Side-chain preferences of a nanobody designed against a Streptomyces endonuclease

The target is a DNA/RNA non-specific endonuclease from Streptomyces, or possibly one domain of it. The site is a surface of β-strands with a few adjoining loop residues, and the binder is a nanobody.

Target sequence: MTRFGTGVNDCRATGAVAHIDQYELRPWRLNPKWAPAGFERLPVGNRAALHLIGNQMGGDNGTLRNFVAGYQTPANSPDMRGLENDITKAVKSGETISLGVLPVYKGADPAIPAEIIMYAVGNKGYRLDCTVYNRAVGGYSCSQRSSGGKLSVP

Starting nanobody sequence: QVQLVESGGALVQPGGSLRLSCAASGRIIRIDLTRWYRQAPGKEREWVAYIFHDFGFTLYEDSVKGRFTISRDDARNTVYLQMNSLKPEDTAVYYCAAVIQVGLQTDDYWGQGTQVTVSS

Computed backbone of the complex, before any changes:
């Protein structure tokens, strides 16, 4: 079933988890059919529906639960997309990845996450512990090991 | 206002067990993610275990996998870290942190830490 429109669903995504192996990978990305909550309040020309679990990693494009509103540049690409590519590269090299992605809604607009937390563990040593800052100036903070070395301080 | 409080830290011999608790109090809509970190003297804080509450999805650092188990009691807004087969290198202050929804906002909350010492 395909739907069109903006602001159809006021509920915001609360997170997503996935186990990813080589059989979950896809060679393409698909865009969602409608906008996540808050999308229309982002700047025209620099807004995106960000996957929590990217389609190339087997993420579901058919539910708004897999999407949050965010800045196309640089938060979606290259910041989040770069981390997703790192994960798919690890899967292509033989890892099976357990991935968790959580939006954090602490900004001025309660429908738009200020941050996206990404945690991943691979069965052959891959590690990801990153926070993507969902803002027009971008940025992210990472440790690629399970060291806990970079933590947010209030 | 939301508070997180860790408890259960103690002195224990190598090979022993402890259960840490992370209890959230206040006007909480739900807890989305709880994680445990630890910090040994002179070292950076490192992650230990995560639980995504809606999914029951857990992640463990390699050095604790198979020995530590994270679990939750939603009725008490409490997350546990069961620590078995403890080793001297597990000695650290253990912190819980949680992403908690209060009203329309979610934010990251930290506990004060609880000391775990593994020593003969």
């Amino acid at each position: 079933m395909t739907r069109f429109g903006t602001g159809v669903n006021d509920c915001r995504a609360t997170g997503a988890v996935a186990h990813i192996d080589q059989y979950e990978l896809r060679p393409w990305r698909l865009n969602p059919k409608w906008a996540p909550a808050g999308f229309e309040r982002l700047p025209v020309g620099n807004r995106a529906a960000l996957h929590l679990i990217g389609n190339q990693m087997g993420g579901d494009n058919g539910t708004l639960r897999n999407f949050v509103a965010g800045y196309q540049t640089p938060a979606n690409s290259p910041d989040m997309r770069g981390l997703e590519n790192d994960i798919t590269k690890a899967v292509k090299s033989g890892e099976t990845i357990s991935l968790g992605v959580l939006p954090v809604y602490k900004g001025a607009d309660p429908a738009i996450p200020a941050e996206i937390i990404m945690y991943a563990v691979g069965n052959k040593g891959y590690r990801l512990d990153c926070t993507v800052y969902n803002r027009a100036v971008g940025g992210y903070s990472c440790s690629q090991r399970s060291s806990g070395g970079k933590l947010s301080v209030p | 206002q939301v508070q997180l409080v860790e408890s259960g830290g103690a002195l224990v011999q190598p090979g022993g067990s402890l259960r840490l608790s992370c209890a959230a109090s206040g006007r909480i809509i739900r807890i989305d993610l709880t994680r445990w970190y630890r910090q040994a003297p002179g070292k950076e804080r490192e992650w230990v275990a995560y639980i995504f509450h809606d999914f029951g999805f857990t992640l463990y650092e390699d050095s604790v996998k198979g020995r530590f188990t994270i679990s939750r009691d939603d009725a008490r807004n409490t997350v546990y870290l069961q620590m078995n087969s403890l080793k001297p290198e597990d000695t650290a202050v253990y912190y819980c942190a949680a992403v908690i929804q209060v009203g329309l906002q979610t934010d990251d909350y930290w506990g004060q830490g609880t000391q775990v010492t593994v020593s003969s």

All structures and binding outcomes here are computed, not measured. Residues are numbered sequentially along each chain rather than by an antibody scheme, and every replacement is made in the binder.

The first round changes phenylalanine 55 to histidine in CDR2, and computed binding goes down. The phenyl ring lies against target Gly15, Ala16 and Val17, whereas histidine hydrogen-bonds to the backbone of target Phe4. The pose shifts, and binder Tyr50 and Phe52 lose some contacts. One polar bond apparently cannot compensate for a nonpolar ring covering the strand.

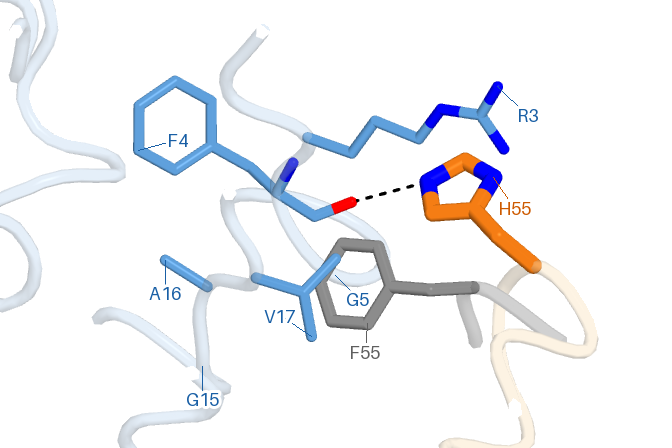
Phenylalanine 55 (gray) to histidine (orange), with target residues including Phe4, Gly15 and Val17 in blue. These views use one predicted model apiece and draw its polar contacts as dashes; the text counts only contacts that most of the models share.

Changing glycine 56 to asparagine, also in CDR2, is predicted to be advantageous, and this design becomes the running best. Neither residue holds a steady contact with the target. A salt bridge appears between binder Glu61 and target Arg127, so the benefit may be indirect.

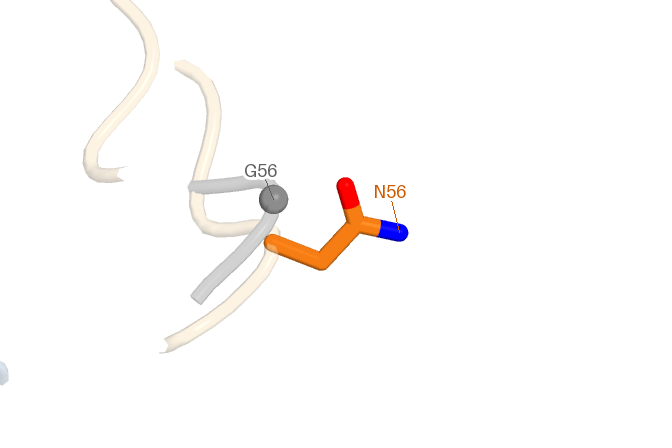
Glycine 56 to asparagine, with no target residue near enough to draw.

The next round pairs leucine 59 to methionine in CDR2 with threonine 106 to tryptophan in CDR3, and computed binding falls sharply. Methionine keeps leucine's partners. Tryptophan rests against target Arg12, Val104 and Tyr105 but gives up threonine's hydrogen bonds to the Tyr105 backbone, while binder Leu104 and Gln105 lose hydrogen bonds too. The bulky ring may displace CDR3, although neither replacement is tested alone.

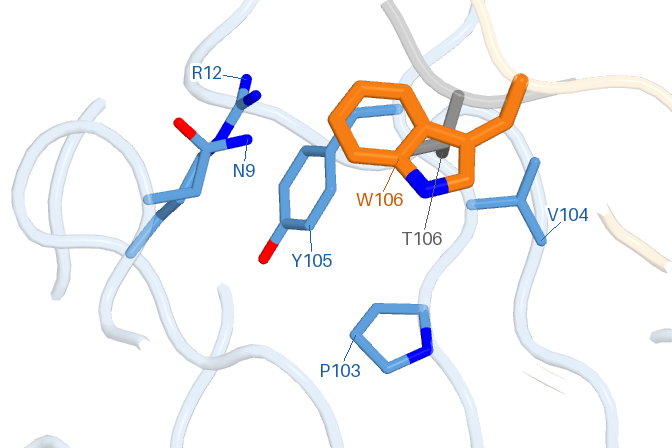
Threonine 106 to tryptophan, beside target Arg12, Val104 and Tyr105.

Valine 99 to threonine in CDR3 gives a poorer predicted binder. Both residues touch target Leu102, while binder Leu59 parts from target Ser98. Threonine puts a hydroxyl beside a nonpolar surface without adding reach, a plausible source of the loss.

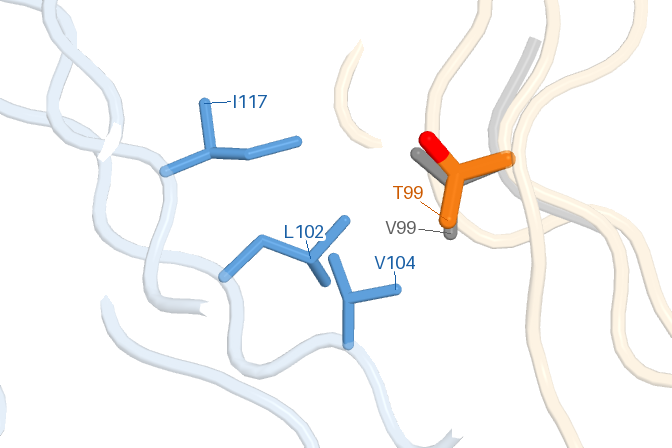
Valine 99 to threonine, near target Leu102, Val104 and Ile117.

In CDR2, phenylalanine 52 to threonine together with phenylalanine 57 to aspartate is predicted to be severely damaging. Phe52 covers target Val17, Gly100, Leu102 and Tyr119, and Phe57 covers target Val17, His19, Ser98 and Leu99. The variant cannot be placed reliably on the target, probably because two small polar groups replace so much hydrophobic surface.

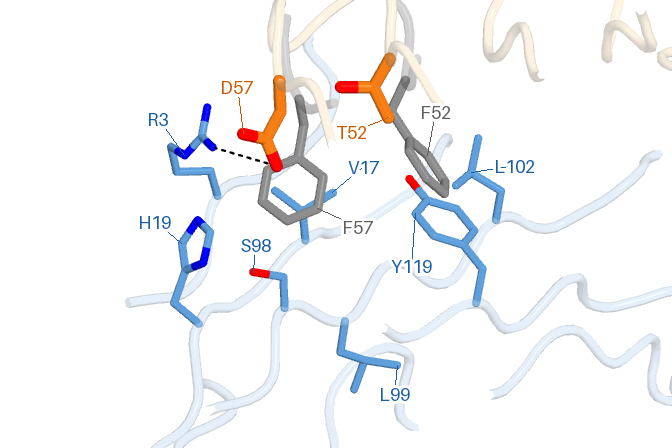
Phenylalanine 52 to threonine and phenylalanine 57 to aspartate, with target Val17, His19 and Tyr119.

With valine 99 to histidine and glutamine 105 to arginine, both in CDR3, computed binding is essentially unchanged. Histidine reaches target Ile117 as well as Leu102. Arginine hydrogen-bonds to the target backbone at Lys106 instead of Gly107, and binder Asp107 stops packing against that lysine. Gains and losses may cancel, and the pair is not kept.

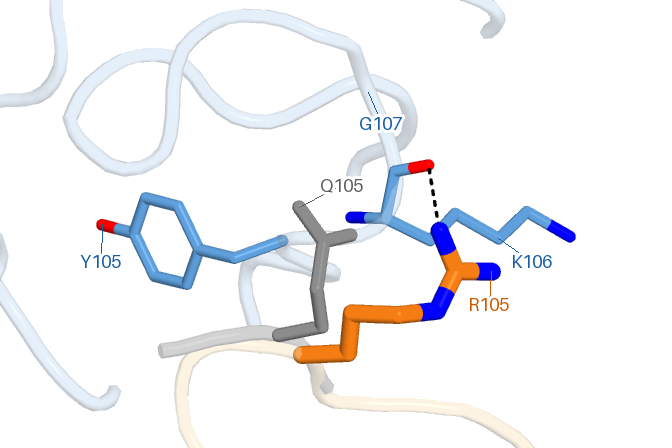
Glutamine 105 to arginine, beside target Tyr105, Lys106 and Gly107.

Combining phenylalanine 55 to isoleucine with glutamine 105 to arginine lowers computed binding. In the running best, Phe55 spans target Phe4, Gly5 and Gly15 through Val17, but isoleucine touches only Arg3. Binder Leu33 and Arg35 also lose interactions with target Tyr119. Arginine keeps glutamine's contacts and is tolerated in the previous pairing, so suspicion falls on the missing flat ring.

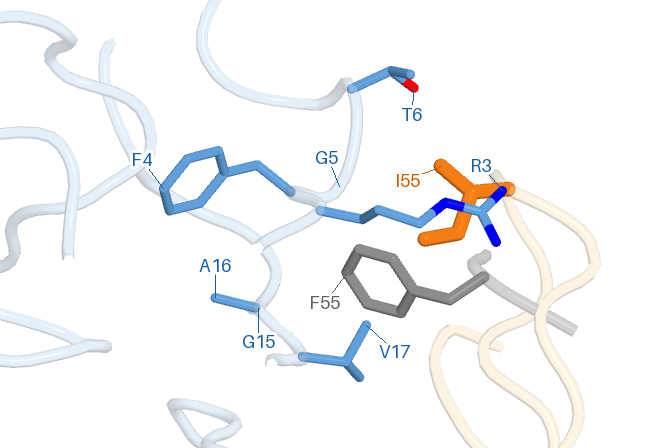
Phenylalanine 55 to isoleucine, near target Arg3, Gly5 and Val17.

Arginine 35 to phenylalanine in CDR1, made with phenylalanine 55 to leucine, yields a far poorer predicted binder. The pair removes both the side chain that hydrogen-bonds to target Tyr119 and the ring over target Gly15. No dependable pose emerges, so their separate costs are unknown.

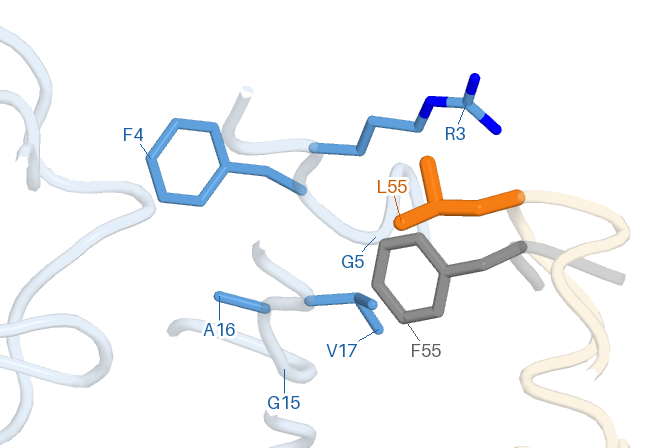
Phenylalanine 55 to leucine, with target Gly5, Gly15 and Val17.

Arginine 30 to serine in CDR1 is predicted to be tolerated, and the running best stays as it is. Arginine leans on target Thr14, whereas serine makes no lasting contact, suggesting that this interaction contributes little.

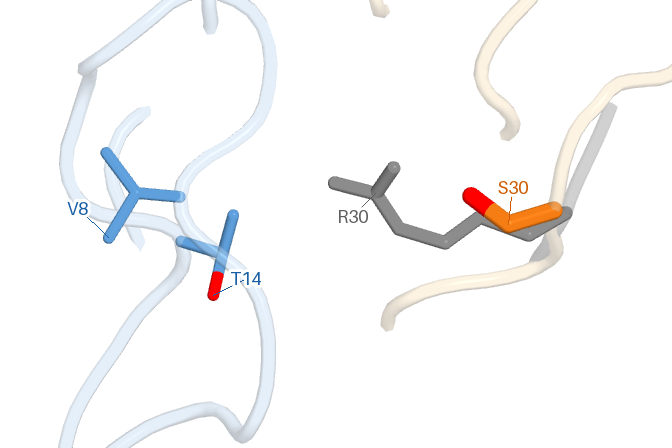
Arginine 30 to serine, near target Val8 and Thr14.

When phenylalanine 57 to lysine accompanies leucine 104 to threonine in CDR3, computed binding goes down. Lysine merely grazes target Arg3 and Ser98, abandoning the ring's seat around Val17 and His19. Threonine retains the backbone hydrogen bond to target Arg12 but loses leucine's contact with target Pro110. Either loss of nonpolar packing could be responsible.

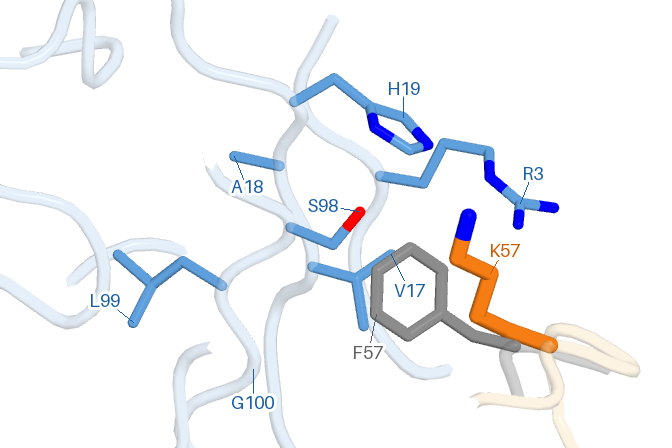
Phenylalanine 57 to lysine, beside target Arg3, Val17, His19 and Ser98.

Phenylalanine 55 to tyrosine, together with glutamine 101 to phenylalanine in CDR3, is predicted to be highly damaging. Gln101 only brushes target Arg12, and the variant has no trustworthy pose to explain the result. The added hydroxyl may fit badly against the target strands, or the new ring may disturb CDR3.

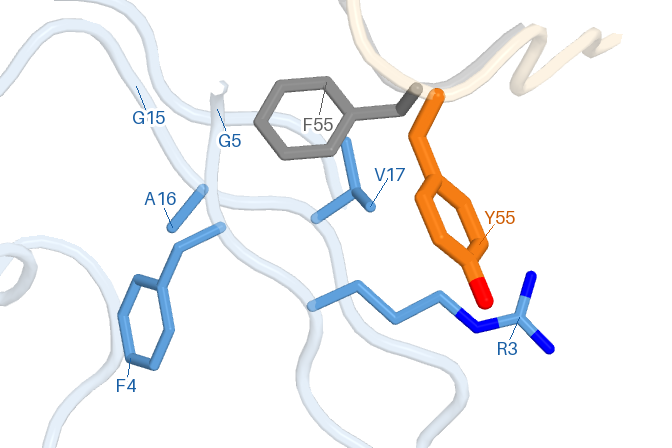
Phenylalanine 55 to tyrosine, with target Phe4, Gly5 and Gly15.

Tyrosine 50 to asparagine in CDR2 and valine 99 to leucine produce a better predicted binder, and both are carried forward. Asparagine loses tyrosine's hydrogen bond to target Asp129 and most of its contact with target Tyr119, which now hydrogen-bonds to binder framework Tyr37. Leucine meets target Val104 instead of Leu102, while binder Thr106 loses one bond to the target backbone. Rearrangement around Tyr119 or leucine's longer reach could outweigh the losses.

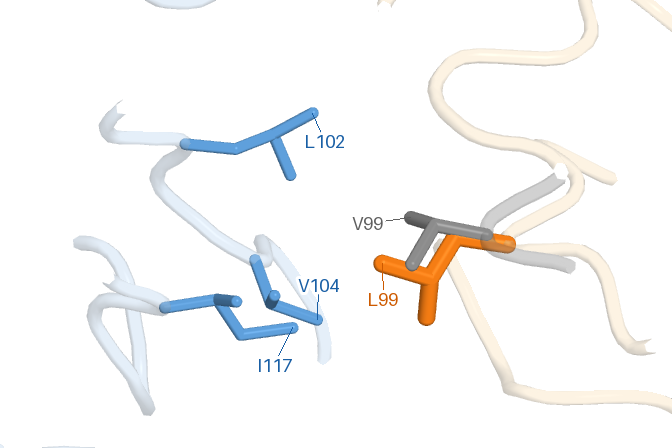
Valine 99 to leucine, near target Leu102, Val104 and Ile117.

Aspartate 32 to arginine in CDR1, paired with phenylalanine 57 to methionine, sends computed binding steeply down. Arginine trades a marginal contact with target Leu102 for one with Thr14, and binder Asp54 loses its hydrogen bond to that threonine. Of the ring's partners, methionine keeps only target Val17, suggesting that a flexible chain covers this patch poorly.

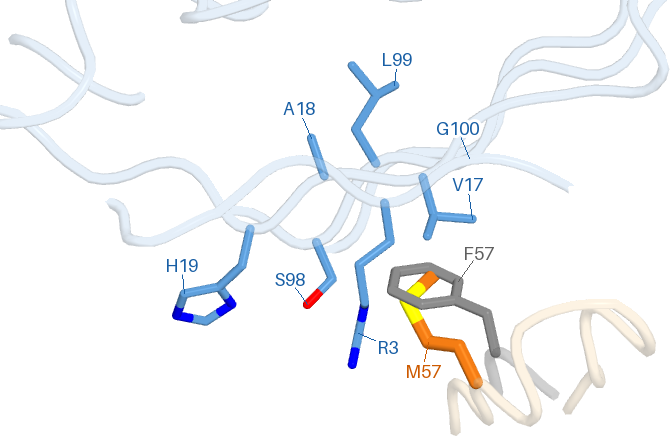
Phenylalanine 57 to methionine, beside target Val17, His19 and Ser98.

Aspartate 32 to arginine, paired with leucine 99 to tyrosine, sends computed binding up and gives a new running best. Arginine lies against target Thr14 and Leu102, and tyrosine spans target Leu102, Val104 and Ile117. Binder Phe52 meanwhile exchanges target Leu102 for Val101. Fuller coverage of this hydrophobic patch may explain the pair's gain, and the result points to methionine as the likelier liability in the previous round.

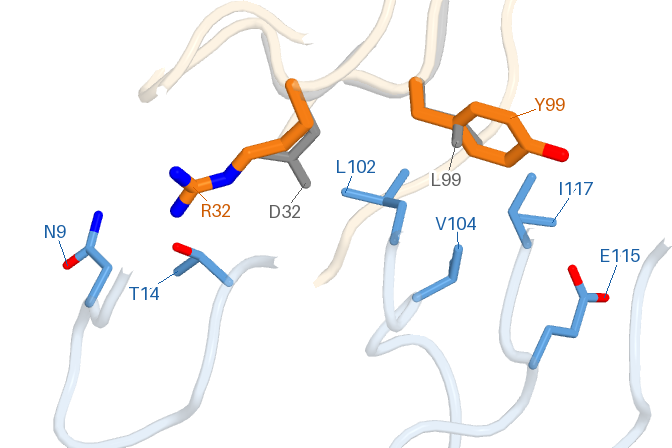
Aspartate 32 to arginine and leucine 99 to tyrosine, with target Thr14, Leu102, Val104 and Ile117.

Phenylalanine 57 to leucine with tyrosine 99 to isoleucine makes a much poorer predicted binder. Isoleucine keeps tyrosine's partners, but leucine reaches only target Val17, and binder Arg35 loses its hydrogen bond to target Tyr119. Loss of the Phe57 ring is again a likely cause, though it is never tested in isolation.

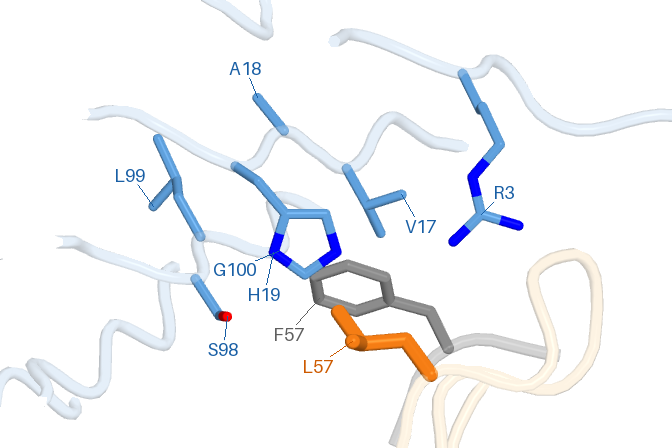
Phenylalanine 57 to leucine, beside target Val17, His19 and Ser98.

The overall best design comes from round fourteen and is a far better predicted binder than the start. Its net replacements are aspartate 32 to arginine, tyrosine 50 to asparagine, glycine 56 to asparagine and valine 99 to tyrosine.

Final nanobody sequence: QVQLVESGGALVQPGGSLRLSCAASGRIIRIRLTRWYRQAPGKEREWVANIFHDFNFTLYEDSVKGRFTISRDDARNTVYLQMNSLKPEDTAVYYCAAYIQVGLQTDDYWGQGTQVTVSS

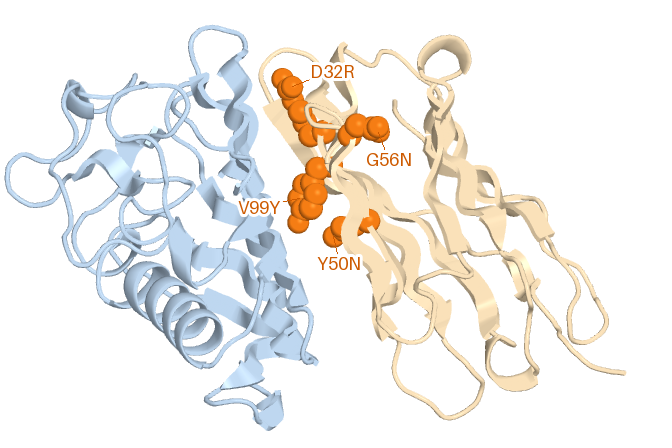
The final complex, with the target pale blue, the binder pale orange and the changed side chains as orange spheres.

Against this target, the predictions favor aromatic rings laid across the strands: binder Phe52, Phe55 and Phe57 around target Val17, and Tyr99 over target Leu102, Val104 and Ile117, in company with binder Arg32. Binder Asn56 is favored too, and position 50 need not be aromatic. Polar contacts complete the modelled interface, with binder Arg35 and Tyr37 bonding to target Tyr119, binder Asp62 pairing with target Arg127, and binder residues 104 to 106 bonding to target Arg12, Gly107 and Tyr105.

The predictions disfavor exchanging the CDR2 phenylalanines for polar, charged or aliphatic residues, although most of that evidence comes from paired replacements, and even tyrosine at 55 is suspect. They also argue against a small polar residue at binder position 99 and, less directly, against bulk at binder position 106.